User: The target is an unannotated Actinomycetota protein, possibly a single domain: MDDNGYLAITDRIKDMFIVGGFNAYPAEIENALLTHPSVAQVAVVGQPDDRLGEVGHAFVVLRTEQTVSEQELIEWSRQCMANYKVPRHVTFVDLLPLNASGKVLKYELRARTLG

The starting antibody Fv is: VH: EVQLVESGGGLVQPGGSLRLSCAASGFTFSNYYMNWVRQAPGKGLEWVGEIESKGDGSTTHYAESVKGRFTISRDDSKNSLYLQMNSLKTEDTAVYYCARTDGDAETDDYGPTGLDPWGQGTTVTVSS VL: DIVMTQTPLSLSVTPGQPASISCKSSQSLVSFSGKDRLNWVLQKPGQSPQRLIYEASNRSSGVPDRFSGSGSGTDFTLKISRVEAEDVGVYYCMQNEGKATFGQGTKLEIK

The predicted pose of the binder on its target:
Amino acid sequence: MDDNGYLAITDRIKDMFIVGGFNAYPAEIENALLTHPSVAQVAVVGQPDDRLGEVGHAFVVLRTEQTVSEQELIEWSRQCMANYKVPRHVTFVDLLPLNASGKVLKYELRARTLG
Amino acid sequence: EVQLVESGGGLVQPGGSLRLSCAASGFTFSNYYMNWVRQAPGKGLEWVGEIESKGDGSTTHYAESVKGRFTISRDDSKNSLYLQMNSLKTEDTAVYYCARTDGDAETDDYGPTGLDPWGQGTTVTVSS
Amino acid sequence: DIVMTQTPLSLSVTPGQPASISCKSSQSLVSFSGKDRLNWVLQKPGQSPQRLIYEASNRSSGVPDRFSGSGSGTDFTLKISRVEAEDVGVYYCMQNEGKATFGQGTKLEIK
């Protein structure tokens, strides 16, 4: 079964969050962020927001010796995706939390946004 | 009430096969990683393997001692976990428990908190 | 695989006295979210295992407060402040930072 960032036949269709009434799909946002030259890995989760219900939070691993600020990455994102998809938060990390299959453990990410 | 009930244990000859089942209730089964853990007579607990949630692709992982002989599967429409045991050896004699990795992989905002609950176990005896 | 080492393997305790069980892991159990993925499991005679402690120090529902877990990283301790007759059984530490692995178990008996 193919896995992609859209509403494919995988169970990852349920991986979404709602920003001001719009469905945001982490895989779509992740794929866009991976096109940034400084980004090596990324994972996106929804996090609670008082006005919009949820907003995106991106956890980013930068390529070796690359730098980019949170504000720079958010502004870059505004140029390549619809506003509701633009992450409102970016956290830079050394490693993403993975399960034994090498897939990102989203509930570890969500726990970190709330902590 | 979250419950796990194993079945399918019995006496089997070396080289034989046996299929264990675990019926789950009281939680959204498809969102949870599930495990098999065994205990040989008079011995400690040994993890056998896991199957990931449906959302993570139901991928399986095994202890080295059972790799290639045991297969874990799940049927999310029946809230059921299975262990297919082939090429059984006398050292596979044990009580087999199913156990849930506690933490809903889709919805919880805290990571996994161990194995909870455990079933009551089903006994497999591999003997000539 | 992460190796879990328990000491002692056997403990004989007079009722009302404290007990302490040590568990060491071959690598850090600290998760991405900063939690120690270390659990304590009790198997009473003739029963299935049941979780006592998760995340090193959190008691599962219904577990008496005489049970406490502590430690972090690679070194963990389960303490029972006053052992009672119903506490007999085998205590296992278990990690779920990687593929789950158990310590050898510590059998607790009453003198």

Where do they meet?

Advisor: With each chain numbered sequentially, light-chain CDR-L1 sits around target E108 and a neighboring hydrophobic patch. Heavy-chain CDR-H2 meets the target loop carrying N99, S101 and K103, while CDR-H3 lies along the target helix at Y107 and R110. All structures and binding effects here are computed estimates, untested by experiment.

User: What does light-chain K99L do?

Advisor: This CDR-L3 lysine has no stable partner. Predicted affinity increases greatly, and the candidate becomes the parent sequence. Leucine rests against target A100, whose methyl group probably suits a nonpolar neighbor better than a charged one.

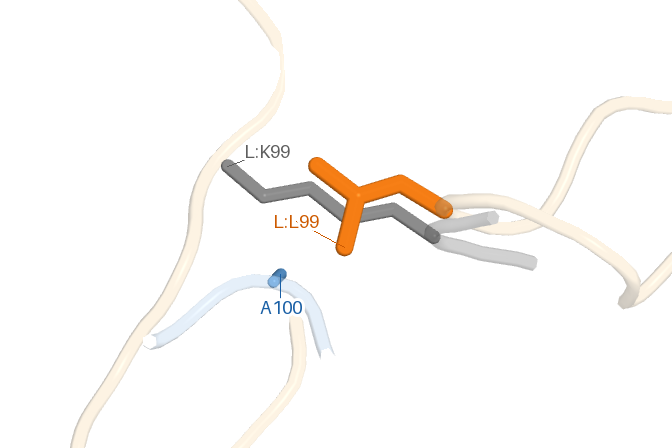
Light-chain K99L beside target A100, with the old side chain gray, the new one orange and the target blue. These views use one predicted model apiece and draw its polar contacts as dashes; only those that persist from model to model count as bonds in the text.

User: What about heavy-chain E52L, E106D and D109E?

Advisor: E52 hydrogen-bonds to target S101, E106 grazes target R12, I13 and K14, and D109 forms a salt bridge with target R110. The candidate underperforms in silico. D106 contacts target K14, but the hydrogen bond and salt bridge disappear, as does heavy-chain Y33's bond to target N99. Those polar losses may explain the drop.

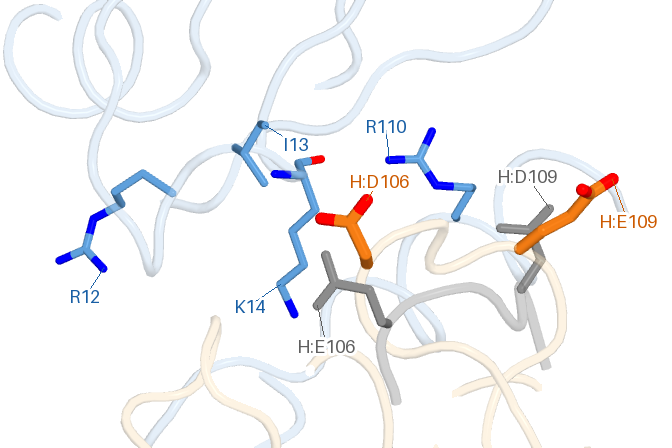
Heavy-chain E106D and D109E with target R12, I13, K14 and R110.

User: And heavy-chain A105V and G111P with light-chain S31G?

Advisor: A105 has no steady contact, G111 brushes target Y107, and S31 hydrogen-bonds to target E108. Predicted affinity decreases sharply, and no reliable complex emerges. Losing the serine hydroxyl or stiffening CDR-H3 with proline could be responsible.

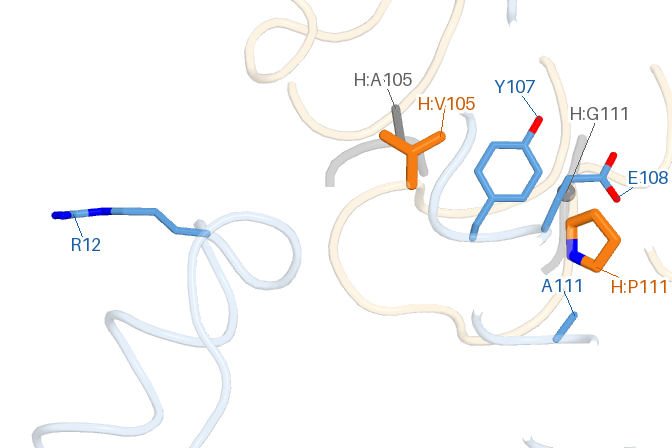
Heavy-chain G111P and A105V with target R12, Y107, E108 and A111.

User: How do heavy-chain D56E and T59E fare with light-chain F32L?

Advisor: D56 pairs with target K103, T59 skims target S101, and F32 nestles among target F59, V93, P97, E108, L109 and R112. This combination underperforms badly in silico, leaving its placement uncertain. Leucine may underfill the phenylalanine's site, though the mutations' effects cannot be separated.

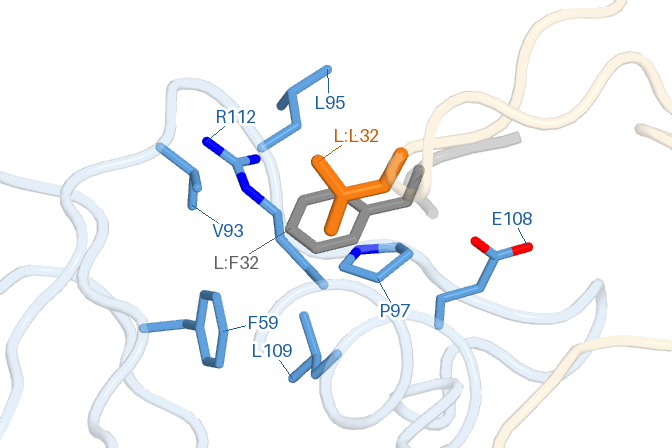
Light-chain F32L among target F59, V93, P97, L109 and R112.

User: What happens with heavy-chain T107S and D109E plus light-chain K35I?

Advisor: T107 lightly touches target K14, D109 pairs with target R110, and K35 has no regular partner. Predicted affinity increases, making this the parent sequence. S107 and I35 make no lasting contact, and E109 only grazes target R110. A repulsion between light-chain E97 and target E108 disappears, which may help, but the contacts do not clearly explain the gain.

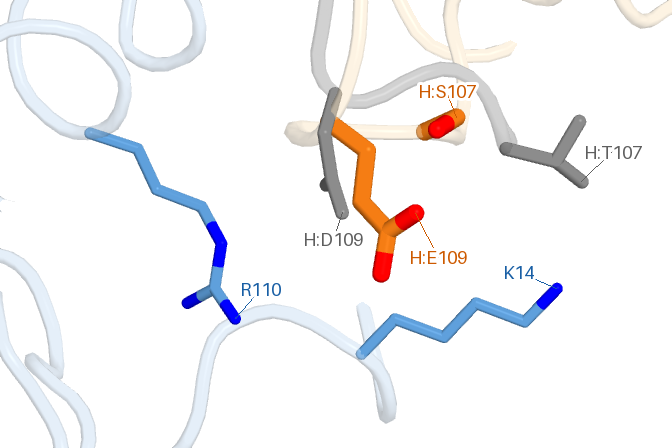
Heavy-chain D109E and T107S with target K14 and R110.

User: What about heavy-chain G55E and P112Q with light-chain L99F?

Advisor: G55 brushes target K103, P112 rests on target Y107, and L99 on target A100. Predicted affinity decreases steeply, with no trustworthy binding geometry. Glutamine may sacrifice proline's packing and rigidity, or phenylalanine may crowd target A100.

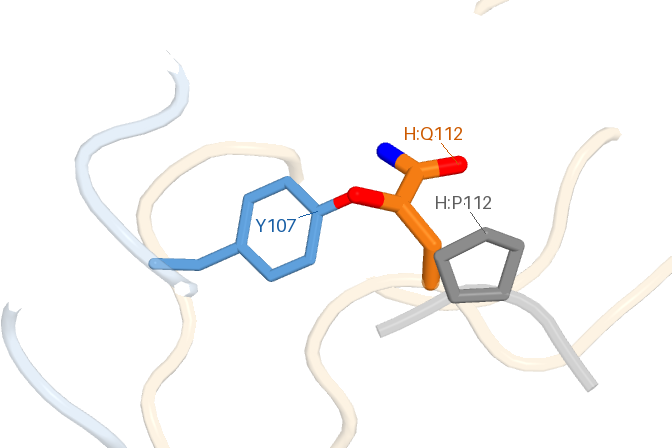
Heavy-chain P112Q beside target Y107.

User: And heavy-chain E109D and G111F with light-chain I35K?

Advisor: E109 and G111 only skim target R110 and Y107, respectively, and I35 has no stable contact. The candidate outperforms in silico and becomes the parent sequence. F111 lies against target Y107, E108 and A111, while the restored D109 and K35 touch little. Heavy-chain Y110 also settles onto target Y107, and heavy-chain E52 trades its bond to target S101 for a salt bridge with K103. The new ring plausibly covers helix surface that glycine leaves bare, although its effect is not isolated.

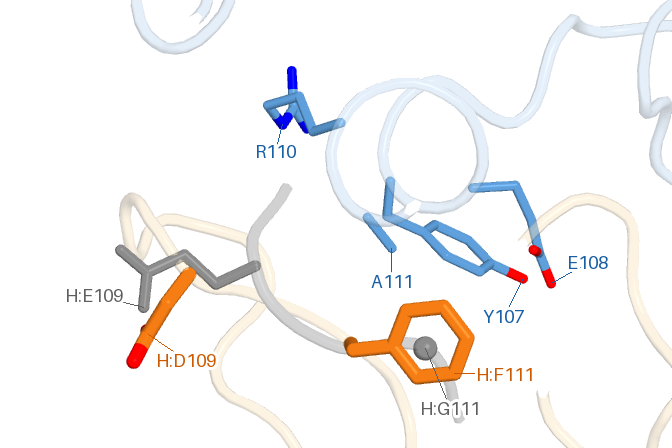
Heavy-chain G111F and E109D with target Y107, E108, R110 and A111.

User: How about heavy-chain E106D and F111V with light-chain S33M?

Advisor: E106 grazes target K14, and F111 covers the target helix. S33 hydrogen-bonds to target E108 through both backbone and side chain, and touches target A111 and R112. There is a large decrease in predicted affinity, and the complex cannot be modeled with confidence. Methionine lacks the hydroxyl and valine offers less surface than phenylalanine, so either could contribute.

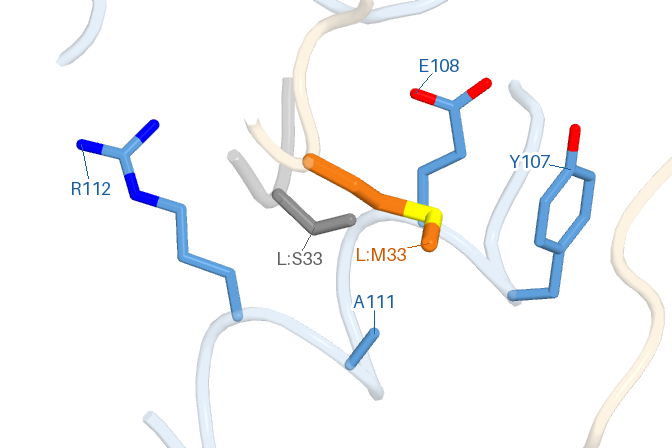
Light-chain S33M with target Y107, E108, A111 and R112.

User: What do heavy-chain G55S, S107T and F111P do?

Advisor: G55's backbone hydrogen-bonds to target R12, S107 has no steady partner, and F111 spans target Y107, E108 and A111. In silico, this candidate underperforms by a wide margin. S55 loses the backbone bond, T107 stays unengaged, and P111 reaches only target Y107, which heavy-chain Y110 leaves. Hydrogen bonds return at target N99 and S101, apparently without making up for the lost packing.

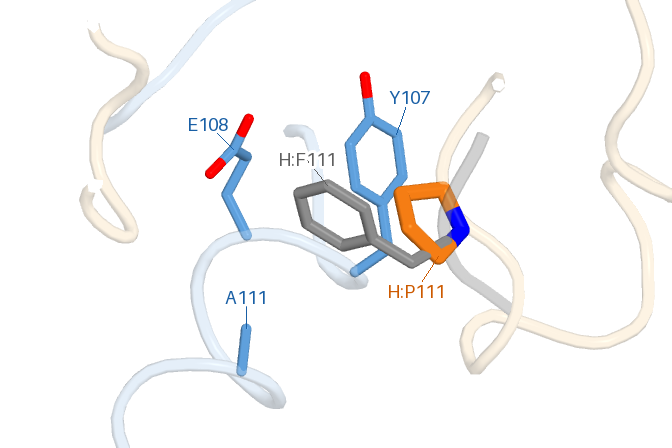
Heavy-chain F111P with target Y107, E108 and A111.

User: And heavy-chain G55Q, F111N and P112A?

Advisor: G55 bonds to target R12, while F111 and P112 both lean on the target helix at Y107. Predicted affinity decreases greatly. Q55 hydrogen-bonds to target K14, but N111 keeps only target Y107, and A112 and heavy-chain Y110 lose their hold there. Reduced nonpolar coverage of the helix is a likely cause.

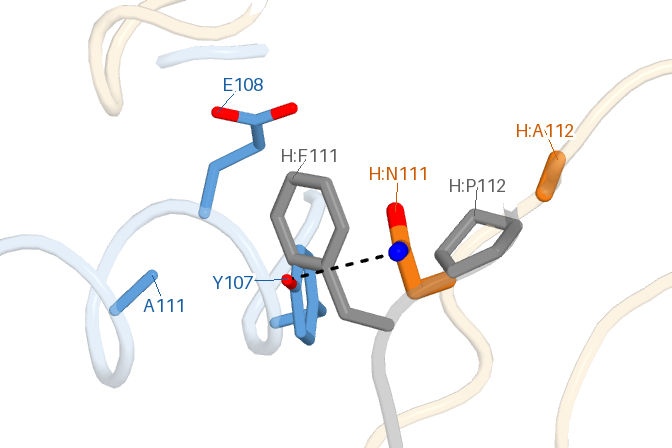
Heavy-chain F111N and P112A with target Y107, E108 and A111.

User: What does light-chain S33F do alone?

Advisor: S33 hydrogen-bonds to target E108, close against target A111 and R112. The mutant strongly underperforms in silico and has no dependable pose. Phenylalanine cannot replace the side-chain hydrogen bond and is probably too bulky here.

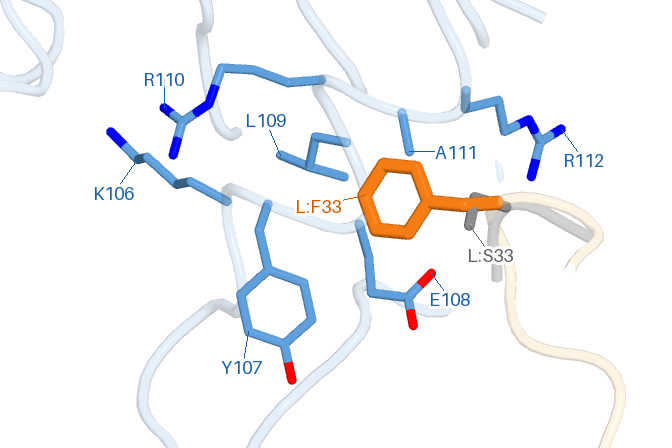
Light-chain S33F overlaid on the parent's pose, with target K106 through R112.

User: And light-chain S31H?

Advisor: S31 supplies another hydrogen bond to target E108. Predicted affinity decreases sharply, and the docking becomes uncertain. Histidine can donate a hydrogen bond, but its larger ring probably cannot match serine's geometry.

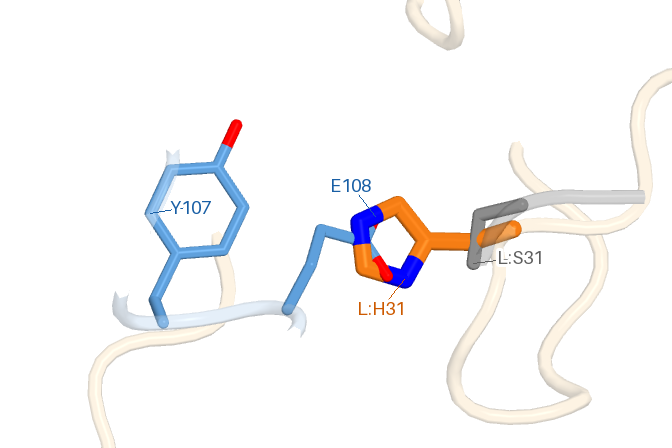
Light-chain S31H overlaid on the parent's pose, with target Y107 and E108.

User: How do heavy-chain E52Y, G55D and A105E fare?

Advisor: E52 hydrogen-bonds to target N99 and pairs with target K103, G55 bonds to target R12, and A105 has no stable contact. Together the mutations underperform heavily in silico. Y52 keeps the bond to target N99, D55 forms a salt bridge with target K14, and E105 finds no partner. Losing the links to target K103 and R12, along with heavy-chain Y110's packing, may outweigh the new charge pair.

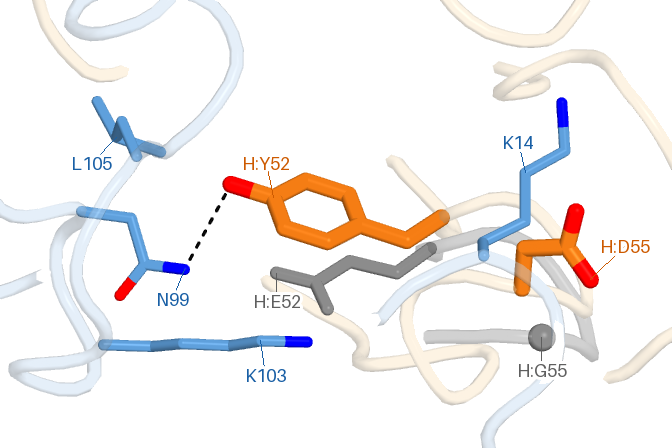
Heavy-chain E52Y and G55D with target K14, N99, K103 and L105.

User: What about light-chain S33W?

Advisor: The serine sits snugly against the target helix, bonded to its E108. With tryptophan, predicted affinity decreases greatly, and no convincing complex forms. Excess bulk and the missing hydroxyl are again the likely reasons.

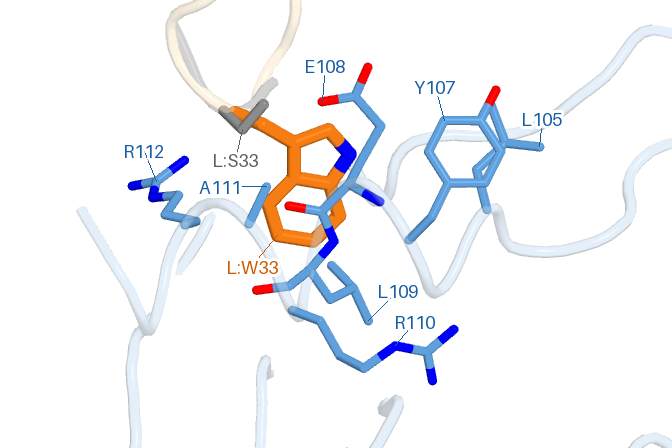
Light-chain S33W overlaid on the parent's pose, with target L105 and Y107 through R112.

User: And heavy-chain E52D, A105P and Y110F?

Advisor: E52 engages target N99 and K103, A105 lacks a partner, and Y110 rests on target Y107. The candidate underperforms in silico. F110 preserves that packing and P105 remains unengaged, but D52 merely brushes target N99, and light-chain L99 leaves target A100. Aspartate may be too short to do glutamate's job despite sharing its charge.

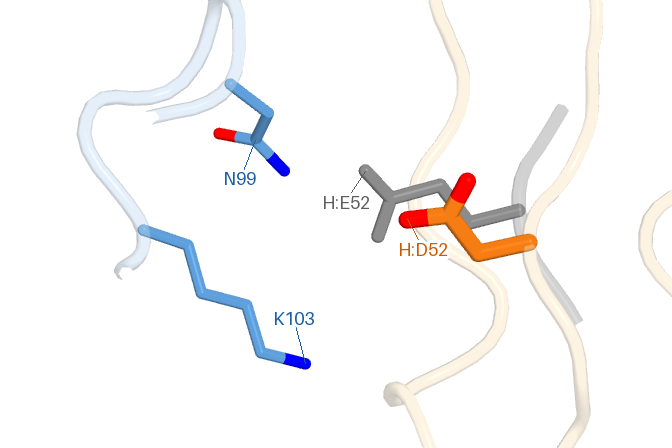
Heavy-chain E52D with target N99 and K103.

User: What happens with heavy-chain D56N and P112Q plus light-chain F32L?

Advisor: D56 has a salt bridge to target K14 and a backbone bond to target K103. P112 meets target Y107, and F32 fills the hydrophobic patch. Predicted affinity decreases steeply, with no reliable structure to inspect. The lost charge and altered packing could all matter.

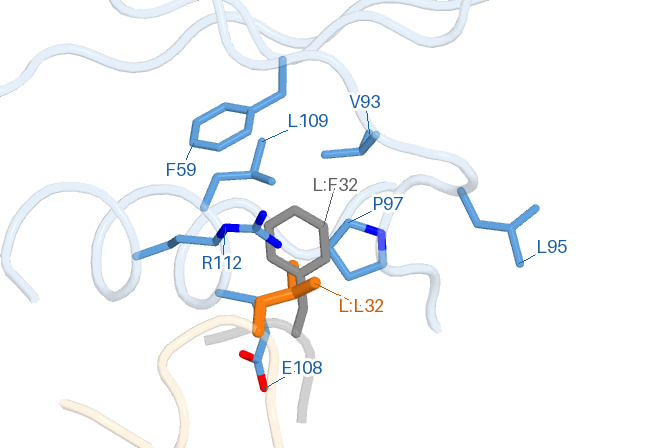
Light-chain F32L overlaid on the parent's pose, with target F59, V93, P97, L109 and R112.

User: And light-chain S33H?

Advisor: S33 holds target E108 through its hydroxyl and backbone. Histidine underperforms severely in silico, leaving the binding mode unresolved. Since this polar ring fares poorly too, small size probably matters alongside hydrogen bonding.

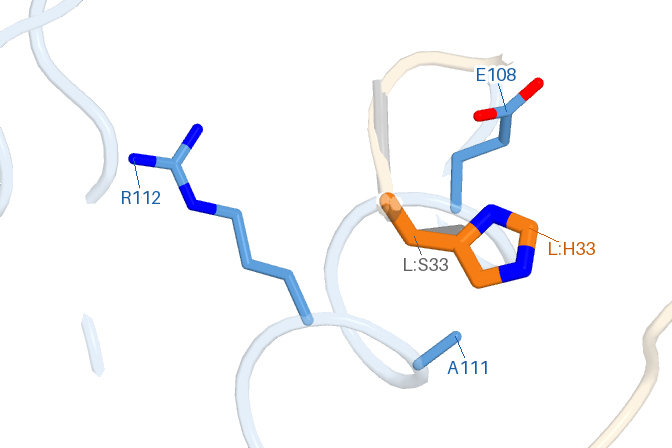
Light-chain S33H with target E108, A111 and R112.

User: Which candidate ranks highest overall?

Advisor: The current parent sequence does, far outperforming the start in silico. Its net mutations are light-chain K99L and heavy-chain T107S and G111F: VH: EVQLVESGGGLVQPGGSLRLSCAASGFTFSNYYMNWVRQAPGKGLEWVGEIESKGDGSTTHYAESVKGRFTISRDDSKNSLYLQMNSLKTEDTAVYYCARTDGDAESDDYFPTGLDPWGQGTTVTVSS VL: DIVMTQTPLSLSVTPGQPASISCKSSQSLVSFSGKDRLNWVLQKPGQSPQRLIYEASNRSSGVPDRFSGSGSGTDFTLKISRVEAEDVGVYYCMQNEGLATFGQGTKLEIK

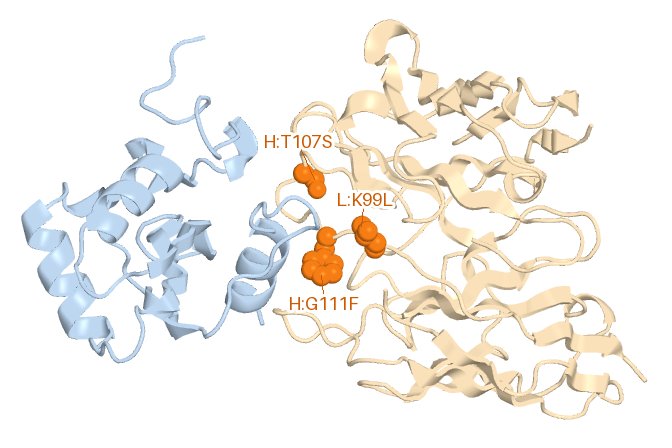
The final complex, with the target pale blue, the binder pale orange and side chains that differ from the start as orange spheres.

User: What does this target want from a binder?

Advisor: The predictions favor small hydrogen-bond donors around target E108, namely light-chain S31 and S33, beside the salt bridge from light-chain R37. They also favor leucine over lysine at light-chain 99, against target A100. Single mutations support the serine and leucine preferences.

Combined mutations suggest, less firmly, an aromatic light-chain F32 for the patch around target F59, V93 and L109, and the rings of heavy-chain Y110, F111 and P112 around target Y107. Acidic heavy-chain E52 and D56 appear to suit target K103 and K14, with glycine retained at heavy-chain 55.

The predictions argue against enlarging either CDR-L1 serine, shrinking the side chains that cover the helix and hydrophobic patch, or shortening or neutralizing heavy-chain E52.